# A helical minibinder against a CHC2 zinc finger protein

A loop methionine sat at the center of this site, beside a strip of aromatic side chains and near loops rich in asparagine and serine. The target was a CHC2 zinc finger domain-containing protein from Comamonadaceae, and the binder had 69 residues.

Target sequence: MKHISRKPAASSRTPSGYTGFSKRPSAKSSWVEIDPSVVFEDLLPDLAHGNNGFAWACCVFHDDNNPSLCVNVESGWYKCMSSNCGATGSNIVGFVSRLLGYEYAETRDYLEQHYG

Starting binder: PSFREAIAEALRRLFEAARENNASLDELADAFSEVFQRLESDQSAEYEEDFRDVFGEFMAEFLREKRNG

That methionine, M81, was contacted by the binder's S33, F36, Q37 and F55. Binder helix 2 ran from target W77 and K79 to S82 and S83, while helix 3 lay across target F54, W56 and P67. All structures and binding effects here were computed, not measured, and may be mistaken.

Each candidate was compared with the template, the best design up to then. Mutations always refer to the binder.

## E48R, R52M, E57L

Checked in silico, this set looked like a large downgrade. No reliable pose emerged. In the template's helix 3, E48 hydrogen-bonded to target N66, while R52 lay against target W56 and P67 and bonded to the P67 backbone. Methionine could plausibly mimic that packing, but not the bond.

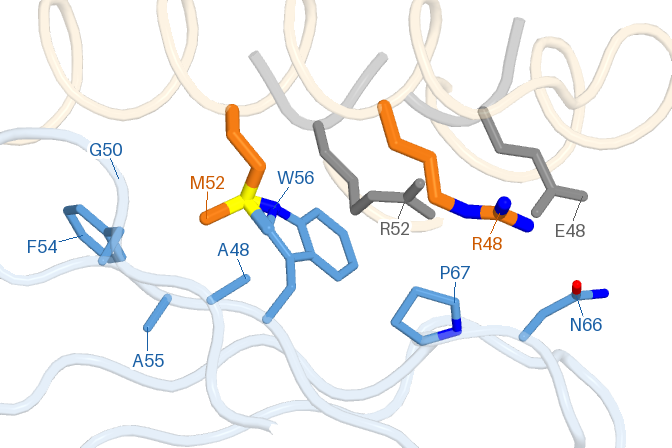
R52M and E48R near target W56, N66 and P67, with old side chains gray, new ones orange and target residues blue. Each close-up shows one of several predicted models, with close polar atoms joined by dashes; the discussion ignores those that don't recur across predictions.

## L25Q, D53E, E57I

These mutations improved predicted binding and made the new template. Q25 rested on target W77 as leucine had, E53 gained a backbone hydrogen bond to target N51, and I57 still only grazed N51. Binder F55 added contacts with target F54 and W77, so helix 3 may have seated better.

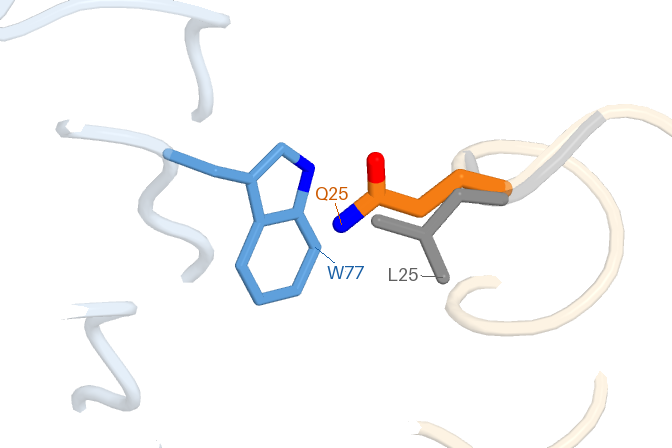
L25Q beside target W77.

## Q25D, E40I, E48P

Carrying these, the binder was predicted to attach far less firmly. Its placement became uncertain. E40 had hydrogen-bonded to target S82 and E48 to target N66, which neither new side chain could do. Proline may also have disturbed helix 3.

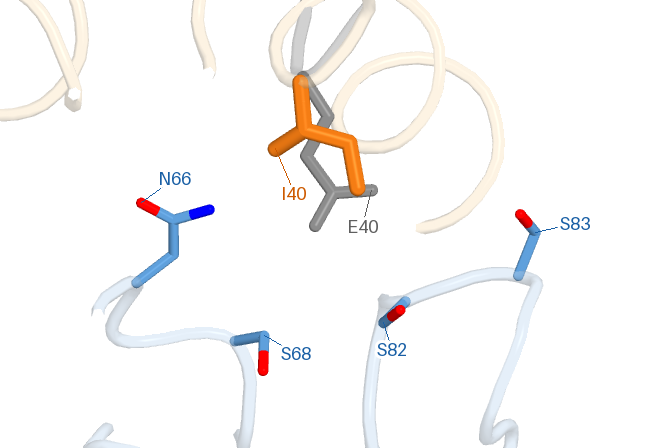
E40I near target N66, S82 and S83.

## R52W, I57S, M59V

In silico, this combination looked much worse. No dependable complex formed. Binder R52 had been bonding to both N66 and the P67 backbone of the target, an arrangement a rigid indole would struggle to copy. Valine also offered less reach than M59 toward target F54.

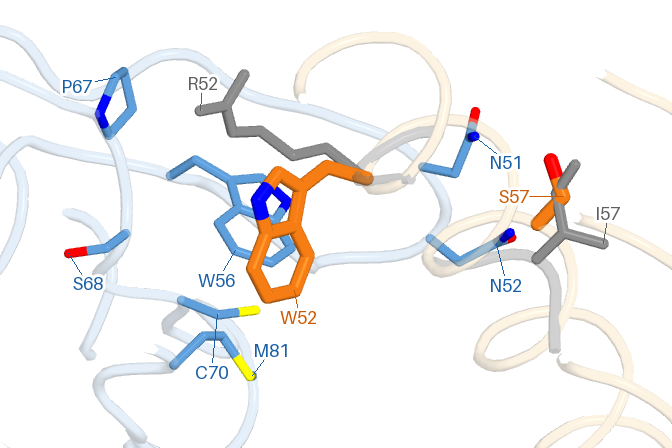
R52W and I57S laid onto the earlier pose, near target N51, W56 and P67.

## D30S, I57T, A60M

The three sharply weakened predicted binding. The pose was unresolved. Serine could not keep D30's salt bridge to target K79, and methionine added bulk where A60 already met target N52. Either could have contributed.

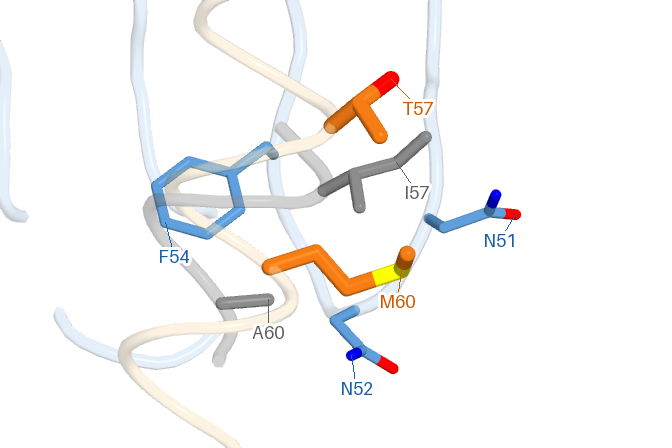
A60M and I57T near target N51, N52 and F54.

## Q37I, R52V, M59L

With these mutations, much looser attachment was expected. There was no trustworthy pose to inspect. Q37 and R52 had bonded to the target backbone at M81 and P67 respectively. Their branched replacements had no polar groups, probably releasing a hold on each helix.

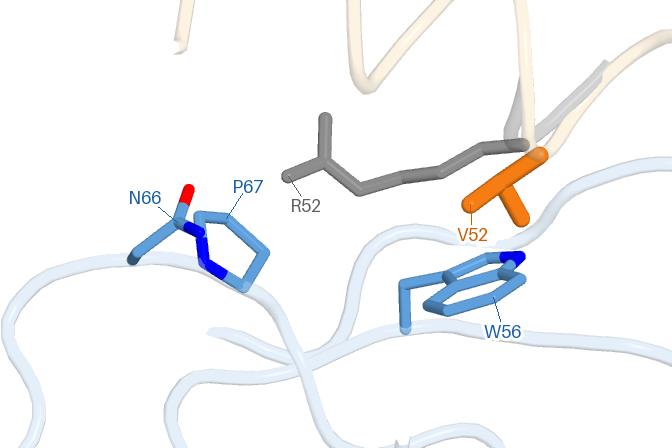
R52V laid onto the earlier pose, beside target W56, N66 and P67.

## S33A, Q37E, A60G

The computed verdict on this set was an upgrade, and it became the template. A33 kept serine's contact with target M81, a sensible partner for a methyl group. E37 traded glutamine's bond to the M81 backbone for one to target S83.

G60 only skimmed the target, but nearby binder G56 gained a backbone bond to target N52, R64 also bonded to N52, and I57 settled against target N51. Removing the methyl may have let helix 3 approach more closely, though no mutation was tested alone.

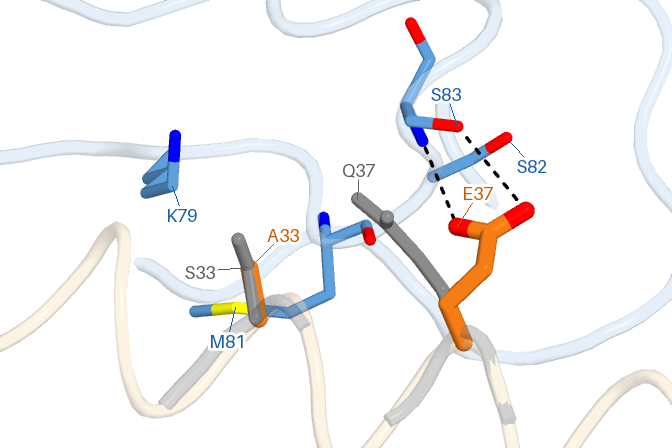
Q37E and S33A near target M81, S82 and S83.

## F36L, E37N, E53T

These substitutions greatly weakened modelled binding. L36 kept target M81 but no longer reached S68. N37 bonded to the M81 backbone instead of S83, and T53 lost the backbone bond to target N51. Binder E48 and F51 also let go of target N66 and W56, suggesting a wider loosening.

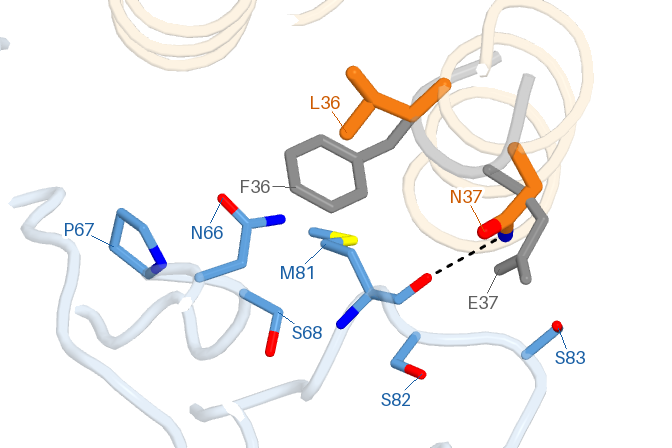
E37N and F36L near target S68, M81 and S83.

## Q25I, A33W, F55W

This candidate was predicted to hold on far less firmly. It had no convincing pose. A33 had sat against target M81, and F55 had nestled among target F54, W56, C70, W77 and M81. Tryptophan may have been too large at either spot.

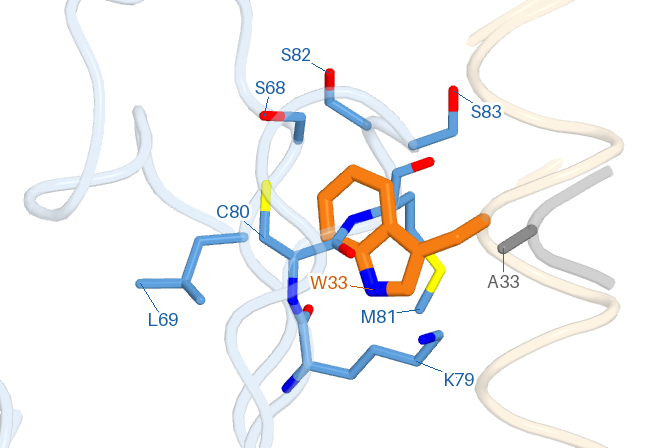
A33W laid onto the earlier pose, near target K79, C80 and M81.

## E40S, R52K, F55S

Checked computationally, these looked like a major step down. The binder found no clear placement. Serine removed the ring that had filled the target's hydrophobic patch, and the shorter S40 was unlikely to keep glutamate's bond to target N66. Lysine preserved R52's charge but not its branched hydrogen-bonding group.

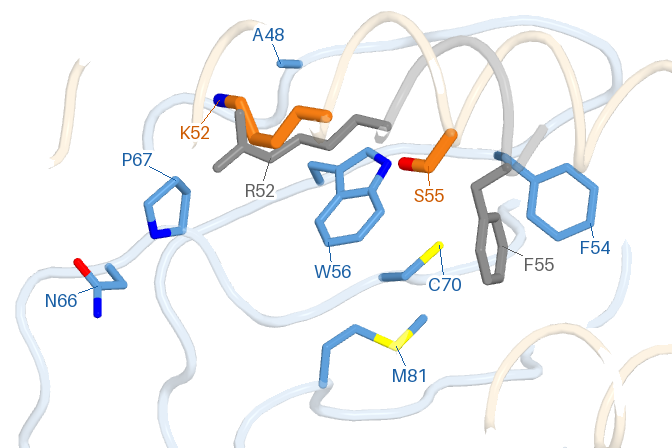
F55S and R52K near target F54, W56, P67 and M81.

## D30S, E37Y, R52F

Predicted binding fell steeply with this trio. No pose could be trusted. The mutations removed the charged groups that had engaged target K79, S83, N66 and the P67 backbone. An aromatic ring facing target W56 apparently could not compensate.

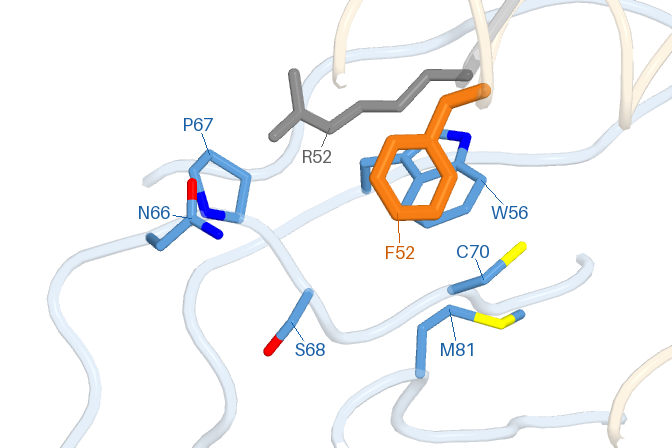
R52F laid onto the earlier pose, beside target W56, N66 and P67.

## E27Q, Q43G, E48M

Carrying these, the binder was expected to attach more firmly, and it became the template. Position 27 in helix 2 and position 43 in the following loop had no stable target contact before or after. M48 gave up the hydrogen bond to target N66 and merely brushed it, while binder E37 gained packing against target S82 and S83. The contacts did not clearly explain the gain, but the bond from position 48 appeared dispensable.

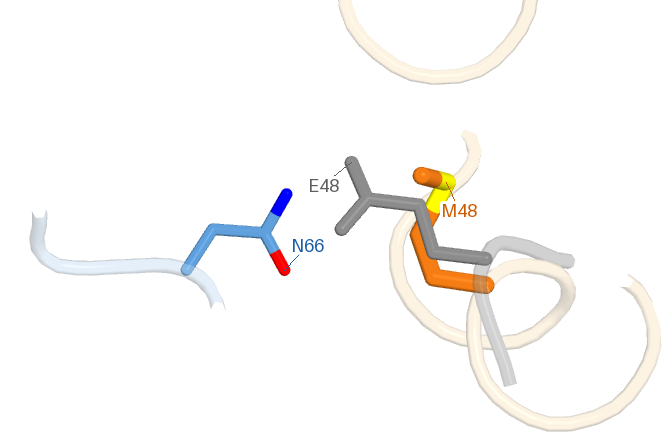
E48M beside target N66.

## Q25F, F36M, E37N

In silico, this set came out far behind. F25 added target F54 to its W77 contact, M36 exchanged target S68 for W56, and N37 bonded to the loop backbone but lost the S83 side-chain bond. Elsewhere, binder A29 left target K79, F51 left W56, and R52 lost its bond to N66. Those losses may have outweighed the new packing.

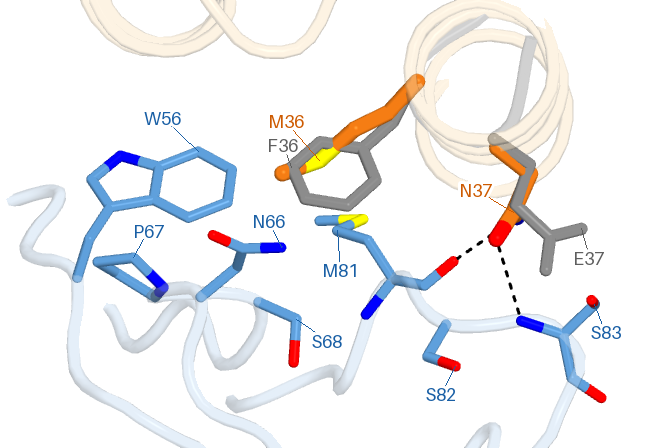
E37N and F36M near target W56, S68, M81 and S83.

## Q25N, E40R, G56S

These mutations markedly weakened predicted binding. The shorter N25 lost target W77. R40 removed a like-charge pairing with target D64, but also the bond to N66. S56 kept its backbone bond to target N52 and added packing on N51 and F54, yet binder E53 lost its bond to N51 and E37 loosened from the serine loop. The added side chain may have shifted helix 3.

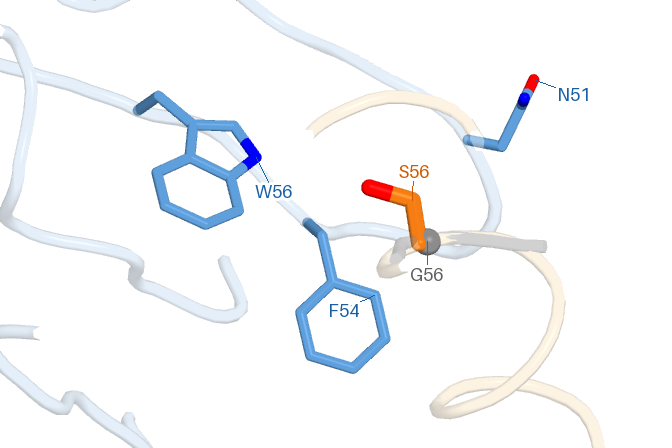
G56S near target N51, F54 and W56.

## F36Y, M48V, L63Y

With these in place, the modelled attachment was much less firm. Y36 kept target S68 and M81, V48 lost a marginal contact with N66, and Y63 grazed S75 instead of F54. Those small changes hardly explained the drop. Binder Q25 leaving target W77 and R52 losing N66 may have mattered more.

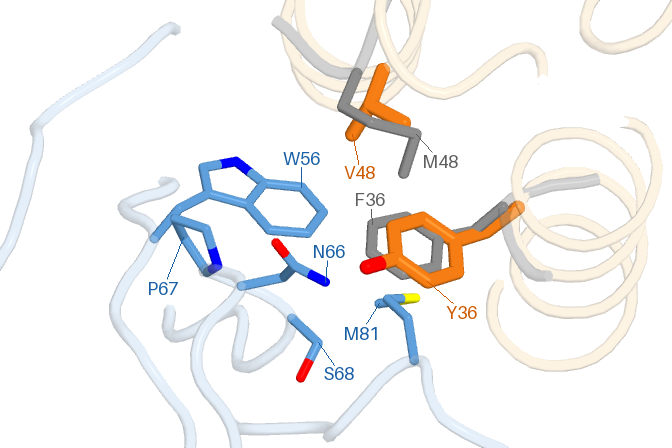
F36Y and M48V near target N66, S68 and M81.

## F55L, I57N, R64E

The calculation made this set a downgrade. Of phenylalanine's partners, L55 kept only target W56, suggesting that leucine underfilled the patch. N57 replaced packing on target N51 with a hydrogen bond, while E64 lost arginine's bond to target N52. Binder M59 and L63 picked up target W77 and F54, but F51 and E53 lost their contacts with W56 and N51.

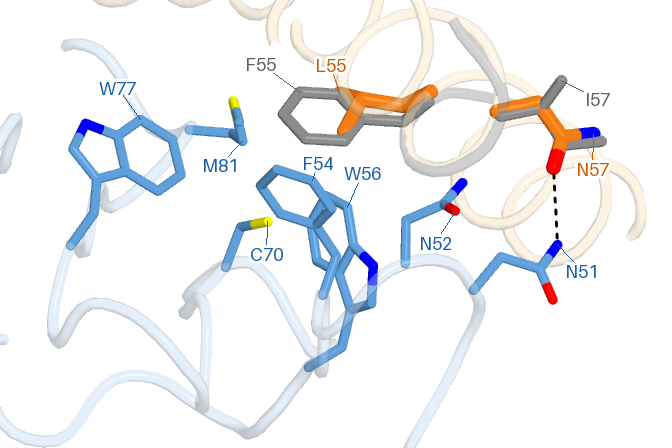
F55L and I57N near target N51, F54, W56 and W77.

## F36L, E53K, G60A

This combination greatly reduced predicted binding. Its pose was indeterminate. Leucine again shrank the side chain spanning target S68 and M81, and lysine reversed the charge beside target N51. Alanine at position 60 had been compatible with a pose in earlier templates, so it was a doubtful sole cause.

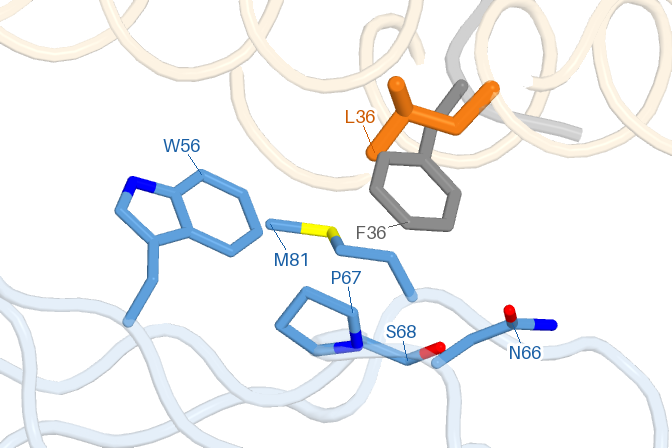
F36L near target S68 and M81.

## E37W, E40L, F55R

Bearing these mutations, the binder was predicted to attach far more weakly. No credible pose remained. Hydrophobic residues replaced the glutamates bonded to target S83 and N66, and arginine brought a charge to the nonpolar patch around target W56. Both reversals of polarity were probably costly.

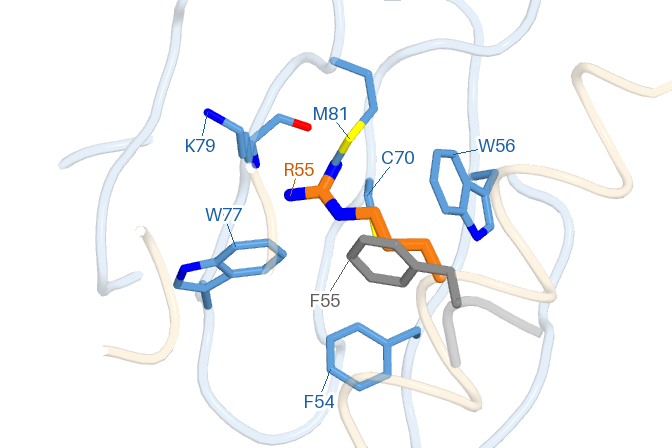
F55R laid onto the earlier pose, among target F54, W56, W77 and M81.

## F36Y, E40M, E53Q

Tested in silico, these looked like a step down. Y36 retained target S68 and M81, and Q53 retained the backbone bond to target N51. M40 relieved the like-charge pairing with target D64 but only leaned on N66, and binder E37 lost its bond to target S83. The lost hydrogen bonds may have cost more than the charge relief returned.

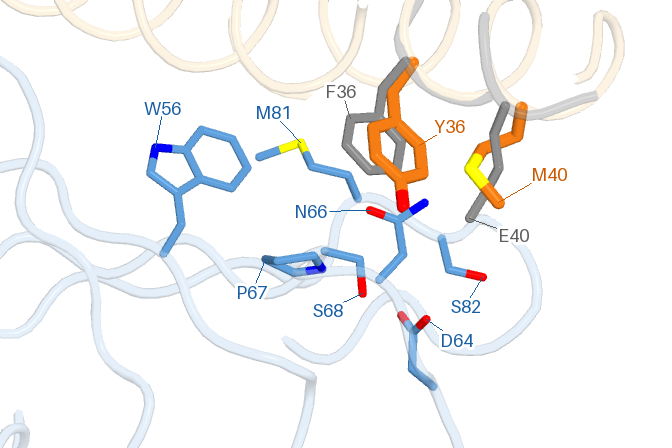
F36Y and E40M near target D64, N66, S68 and M81.

## The best design and what the target wants

The best design came from the E27Q, Q43G, E48M candidate, which also carried L25Q, D53E, E57I, S33A, Q37E and A60G. Its predicted binding was far better than the starting binder's, with a confidently modelled interface.

Final binder: PSFREAIAEALRRLFEAARENNASQDQLADAFAEVFERLESDGSAEYMEDFREVFGIFMGEFLREKRNG

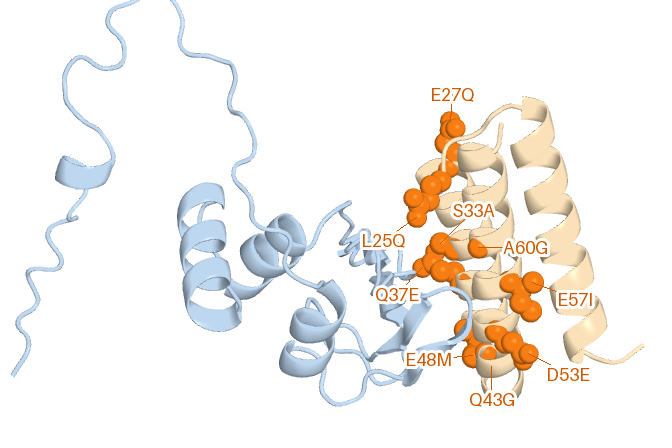
The whole final complex, with the target pale blue, the binder pale orange and side chains that differ from the start as orange spheres.

Mutations always came in groups, so preferences at single positions remained inferences. The predictions favored phenylalanine at binder position 55, between the target's aromatic strip and M81, and at position 36, across target S68 and M81. Binder F51 and M59 extended that packing to target W56 and F54. Small residues suited the close approaches: A33 against target M81, and G56 and G60 near target N52.

Around this core, the predictions favored polar side chains with enough reach. Binder R52 lay on target W56 and bonded to N66 and the P67 backbone, and every candidate replacing it lost a reliable pose, even with lysine. Binder D30 paired with target K79, D26 bonded to W77, E37 to S83, E40 to N66 and R64 to N52. There was more latitude at the edges, where positions 25, 48, 53 and 57 all changed in improved candidates.

The predictions argued against replacing R52 or either core phenylalanine, removing D30's charge, or adding bulk at positions 33, 56 and 60. They also favored keeping E40 despite nearby target D64, since every candidate that replaced it was predicted to bind less well.